Engineer: The target is an archaeal CooT family nickel-binding protein: MCEFVVYLEEKGSKEREVVTREVIKAKKRDGKTVLMDASGNVTQVEHASIEVVDTLMQELVLRKER

The starting binder is a nanobody: QVQLVESGGGLVQAGGSLRLSCAASGSISDVLRSGWYRQAPGKQRELVATIASSGSTNYADSVKGRFTISRDNAKNTVYLQMNSLKPEDTAVYYCRHYIFQSRTLRDYWGQGTQVTVSS

Where do they meet?

Analyst: All structures and effects here come from structure prediction, and real binding may differ. Numbering is sequential along each chain. The nanobody's CDR1 and CDR2 face an acidic target loop carrying Glu10, Glu15 and Glu17. CDR3 pairs with the target strand from Val42 to Glu46 and reaches target Leu8 and Lys64.

Engineer: Taking that nanobody as the incumbent, what do p.Leu32Lys, p.Tyr98Phe and p.Arg106Asn do to it?

Analyst: Together they are predicted to weaken binding greatly. Originally, CDR1's Leu32 rests against target Glu17, while CDR3's Tyr98 touches target Leu8 and Lys64 and its Arg106 forms a salt bridge with target Glu46. The candidate has no reliable pose, and no single mutation can be blamed.

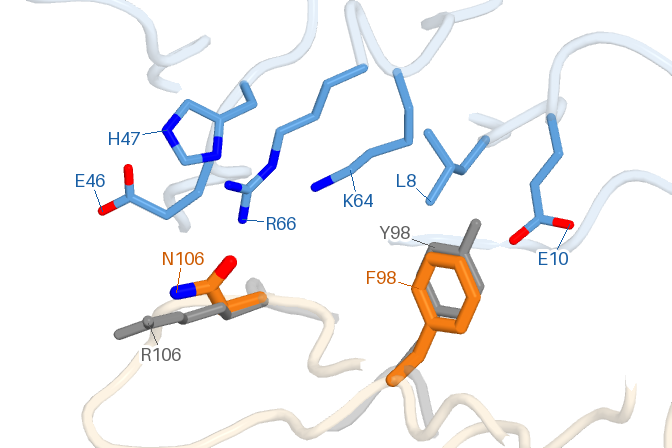
Mutations p.Tyr98Phe and p.Arg106Asn near target Leu8, Glu46 and Lys64, with old side chains gray, new ones orange and target residues blue. Throughout, dashed lines are the polar contacts of just the one model drawn; the discussion ignores those that don't recur across predictions.

Engineer: What about p.Leu32Ile alone?

Analyst: It underperforms badly in silico. Leucine's contact with target Glu17 gives way to an uncertain placement. Isoleucine is similarly hydrophobic, so branching nearer the backbone may be the difficulty.

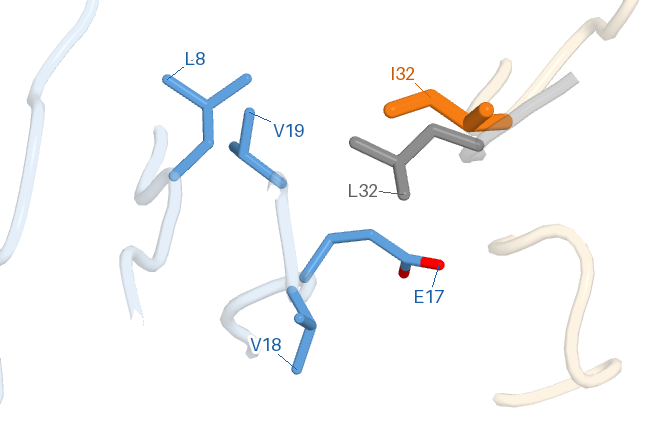
Mutation p.Leu32Ile beside target Leu8, Glu17, Val18 and Val19.

Engineer: And p.Arg106Leu?

Analyst: That is computed to be unfavorable. The pose is unresolved, but leucine cannot replace arginine's salt bridge to target Glu46, suggesting the charge pair matters.

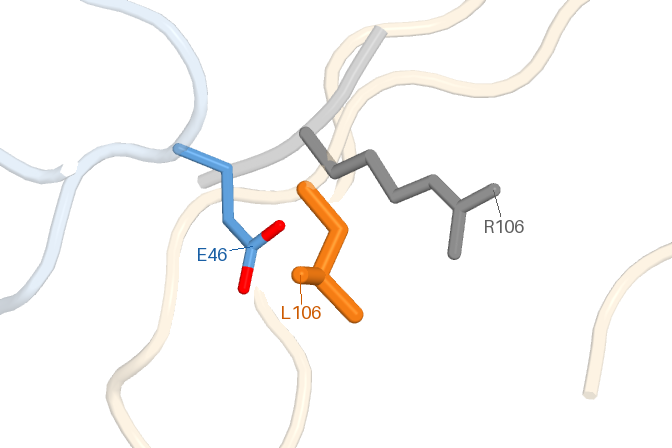
Mutation p.Arg106Leu beside target Glu46.

Engineer: How do p.Tyr98Ala, p.Arg103Ser and p.Leu105Pro fare in CDR3?

Analyst: They are computed to be strongly unfavorable, with no dependable pose. In the incumbent, Arg103 hydrogen-bonds to target Val42, Thr43 and Gln44, and Leu105 pairs its backbone with target Gln44 and Glu46. Proline lacks an amide hydrogen and could disrupt that pairing, though shortening the other side chains may also hurt.

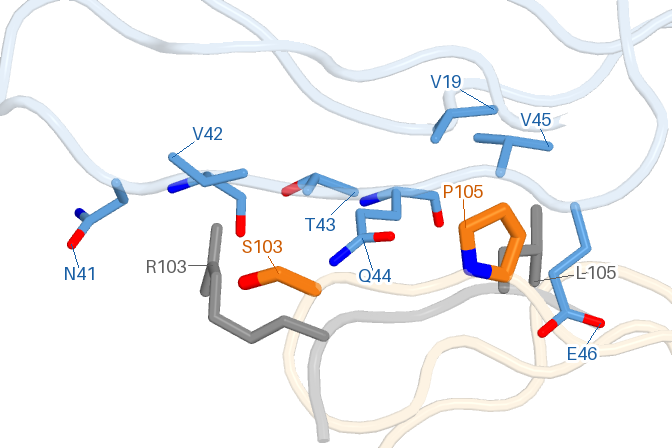
Mutations p.Leu105Pro and p.Arg103Ser, laid onto the incumbent's pose along target Val42 to Glu46.

Engineer: What about p.Arg33Pro, p.Tyr98Ser and p.Arg103Asp?

Analyst: Predicted binding weakens sharply. CDR1's Arg33 normally forms salt bridges with target Glu10 and Glu17. The candidate cannot be placed reliably, but losing positive charge against an acidic site is a plausible cost, as is losing the Tyr98 ring.

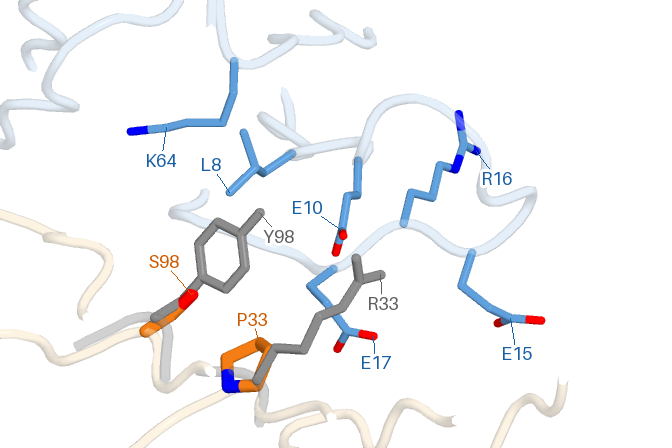
Mutations p.Arg33Pro and p.Tyr98Ser, laid onto the incumbent's pose near target Leu8, Glu10, Glu17 and Lys64.

Engineer: And p.Leu32Arg?

Analyst: It underperforms in silico. Although leucine sits against target Glu17, arginine yields no trustworthy arrangement. Opposite charge alone apparently does not suffice here.

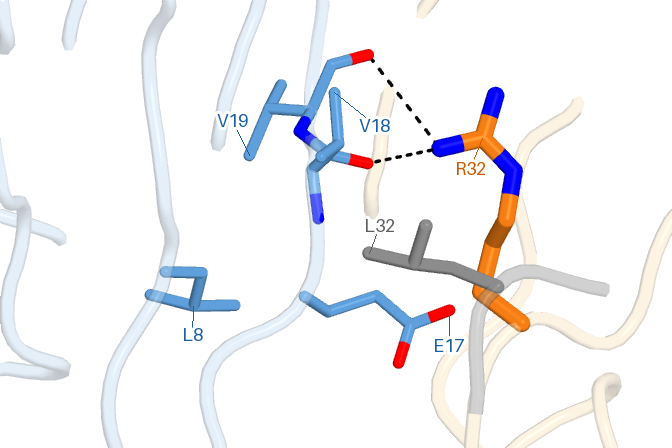
Mutation p.Leu32Arg beside target Leu8, Glu17, Val18 and Val19.

Engineer: And p.Leu32Phe?

Analyst: This is predicted to strengthen binding greatly, and becomes the incumbent. Where leucine touches only target Glu17, phenylalanine also reaches target Leu8, Val18 and Val19. The broad ring probably covers a hydrophobic patch that leucine leaves open. Elsewhere, framework Leu47 gains contact with target Gly12, while the binder's Leu105 leaves target Val19.

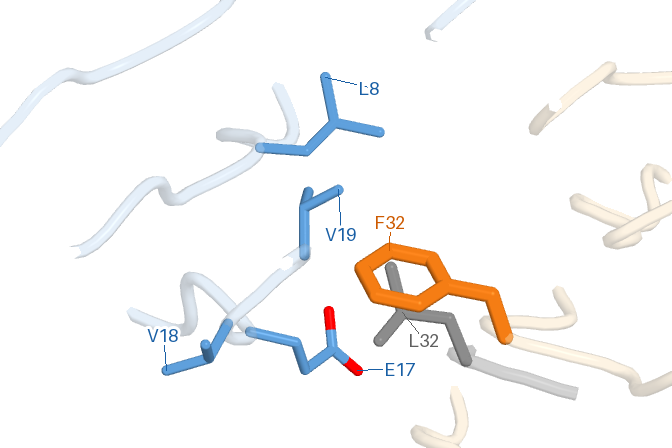
Mutation p.Leu32Phe beside target Leu8, Glu17, Val18 and Val19.

Engineer: What does p.Leu105Gln do?

Analyst: It is computed to be highly unfavorable. Glutamine keeps the backbone pairing and contact with target Val45, even adding packing against target Leu8 and a hydrogen bond to target Lys64. However, the binder's Phe32 loses target Val18 and Val19, which may outweigh those gains.

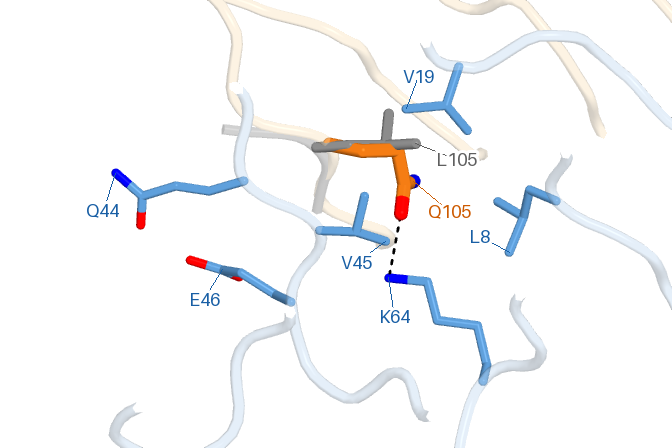
Mutation p.Leu105Gln among target Leu8, Gln44, Val45, Glu46 and Lys64.

Engineer: How about p.Phe32Tyr with p.Thr57Ile and p.Asn58Ser?

Analyst: The candidate outperforms in silico, and all three mutations carry forward. Tyr32 keeps the ring's packing and adds hydrogen bonds to the target backbone at Leu8 and Glu17, plausibly through its hydroxyl. In CDR2, Ser58 adds a bond to the backbone of target Lys14, while Ile57 loses threonine's glancing contact with target Glu15. The binder's Arg33 moves a salt bridge from target Glu17 to Glu15. Credit cannot be separated.

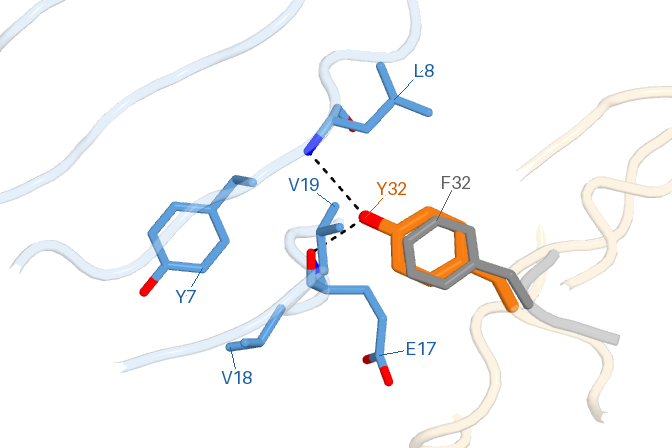
Mutation p.Phe32Tyr beside target Leu8, Glu17, Val18 and Val19.

Engineer: And p.Tyr32His, p.Ile57Leu and p.Ser58Asn?

Analyst: Binding is predicted to weaken substantially. His32 bonds to the backbone of target Val18 but loses tyrosine's packing, perhaps because its ring is smaller and more polar. Asn58 loses the bond to target Lys14, and Leu57, like isoleucine, makes no lasting contact.

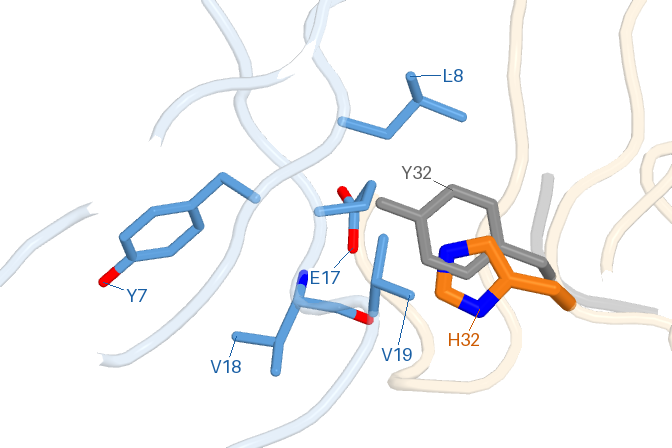
Mutation p.Tyr32His beside target Leu8, Glu17, Val18 and Val19.

Engineer: What about p.Tyr32Asn, p.Ala52Val and p.Ser54Arg?

Analyst: They underperform by a wide margin in silico. In the incumbent's CDR2, Ala52 touches target Glu17 and Ser54 hydrogen-bonds to it. Larger replacements could crowd that glutamate while asparagine forfeits the aromatic packing, but without a credible pose this remains inference.

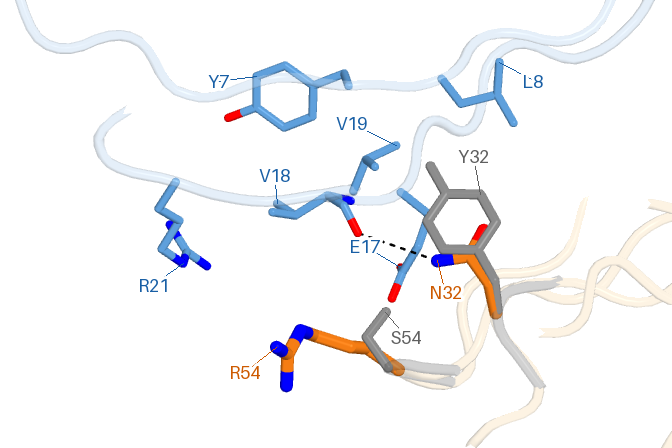
Mutations p.Tyr32Asn and p.Ser54Arg near target Leu8, Glu17 and Val19.

Engineer: And p.Ser53Gly, p.Phe100Arg and p.Thr104Ile?

Analyst: That combination is computed to be very unfavorable. The incumbent's Ser53 hydrogen-bonds to target Glu17 and its Thr104 to target Gln44, while CDR3's Phe100 grazes target Val19 and Thr43. Removing hydroxyls or putting charge near a valine may be costly, though the new geometry is uncertain.

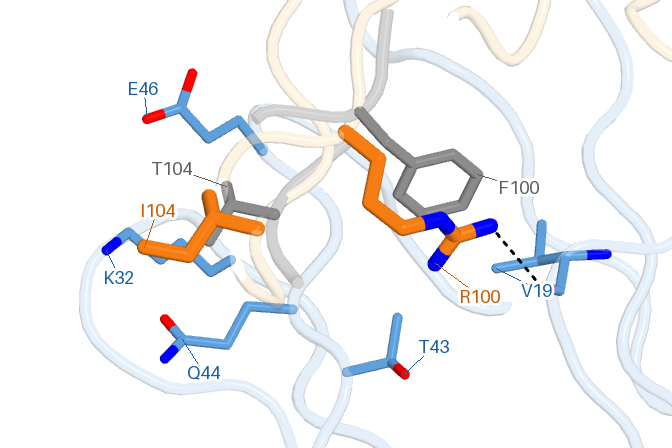
Mutations p.Thr104Ile and p.Phe100Arg near target Val19, Thr43, Gln44 and Glu46.

Engineer: How do p.Asp30Ser, p.Ser53Ile and p.Ser58Asn fare?

Analyst: They are predicted to strengthen binding, giving a new incumbent. Ile53 trades a hydrogen bond for packing against target Glu17. Asn58 retains only packing with target Ser13, and CDR1 position 30 has no stable contact either way. The contacts do not clearly explain the gain, although removing aspartate might ease repulsion from the acidic site.

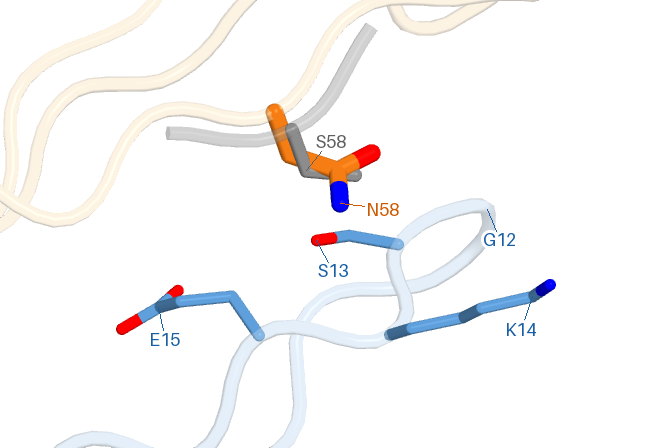
Mutation p.Ser58Asn beside target Gly12, Ser13, Lys14 and Glu15.

Engineer: What about p.Arg33Val, p.Ser54Thr and p.Phe100Trp?

Analyst: The computed effect is strongly unfavorable, and the pose shifts. Valine loses arginine's salt bridges to target Glu10 and Glu15 and its bond to the backbone of target Leu8. Thr54 still bonds to target Glu17, and Trp100 settles against target Val19 and Thr43, apparently without compensating.

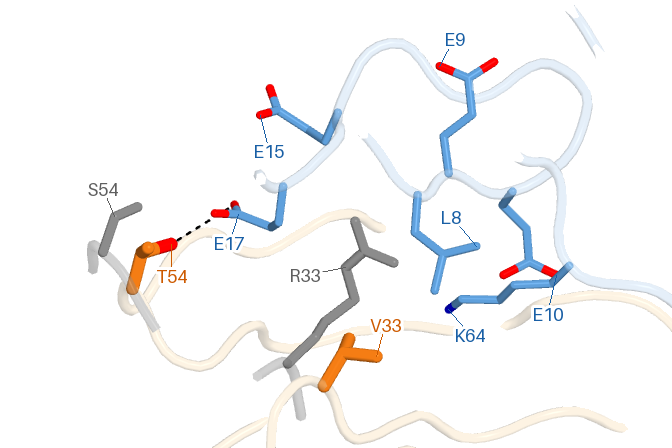
Mutations p.Arg33Val and p.Ser54Thr near target Leu8, Glu10, Glu15 and Glu17.

Engineer: And p.Tyr32Leu, p.Arg33Lys and p.Ile53Ser?

Analyst: This candidate underperforms in silico. Leu32 reaches only target Glu17, and Ser53 has no persistent contact. Lys33 preserves the salt bridge to target Glu10 but loses the links to target Glu15 and Leu8, hinting that arginine offers more than charge.

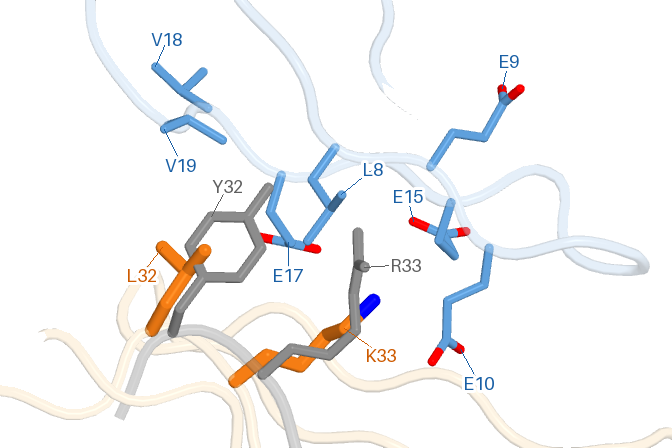
Mutations p.Tyr32Leu and p.Arg33Lys near target Leu8, Glu10, Glu15 and Glu17.

Engineer: How about p.Arg33Phe, p.Ile53Phe and p.Ser54Gly?

Analyst: Much weaker binding is predicted, with no convincing pose. Phe33 cannot form arginine's salt bridges, Gly54 lacks a hydroxyl for target Glu17, and Phe53 adds bulk where isoleucine meets that glutamate. Any of these could contribute.

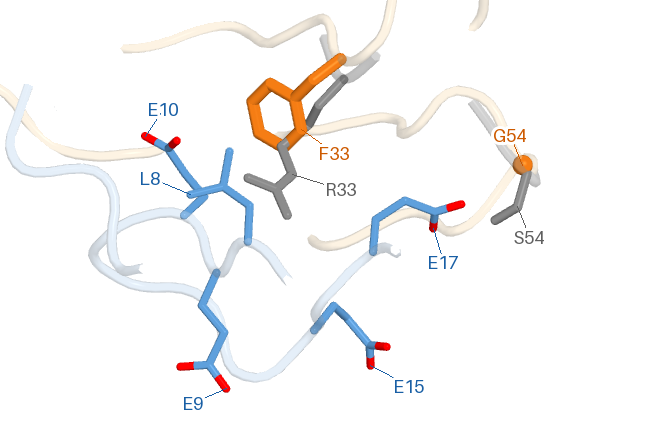
Mutations p.Arg33Phe and p.Ser54Gly near target Glu10, Glu15 and Glu17.

Engineer: Which design stands best overall?

Analyst: The one carrying p.Asp30Ser, p.Leu32Tyr, p.Ser53Ile and p.Thr57Ile, which far outperforms the start in silico and has a confidently predicted interface: QVQLVESGGGLVQAGGSLRLSCAASGSISSVYRSGWYRQAPGKQRELVATIAISGSINYADSVKGRFTISRDNAKNTVYLQMNSLKPEDTAVYYCRHYIFQSRTLRDYWGQGTQVTVSS

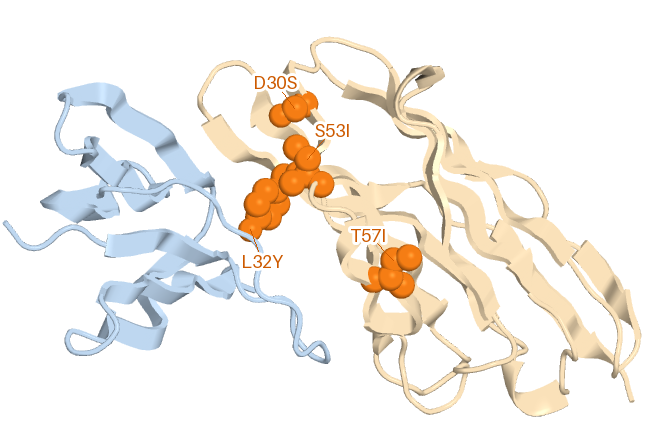
The whole final complex, with the target pale blue, the binder pale orange and side chains differing from the start as orange spheres.

Engineer: What does this target want from a binder?

Analyst: The predictions favor a large aromatic at binder position 32, covering target Leu8, Glu17, Val18 and Val19. Phenylalanine provides the only isolated gain, and tyrosine adds bonds to the target backbone. They also favor keeping the binder's Arg33 against target Glu10 and Glu15, and its small Ala52 and Ser54 beside target Glu17, although that evidence comes from combined mutations.

In CDR3, they favor intact backbone pairing with the target strand, hydrophobic Leu105 against target Val45, and positive Arg106 opposite target Glu46. They disfavor isoleucine or arginine at binder position 32, glutamine at 105, and combinations that introduce interface prolines or remove the arginines facing the target's glutamates.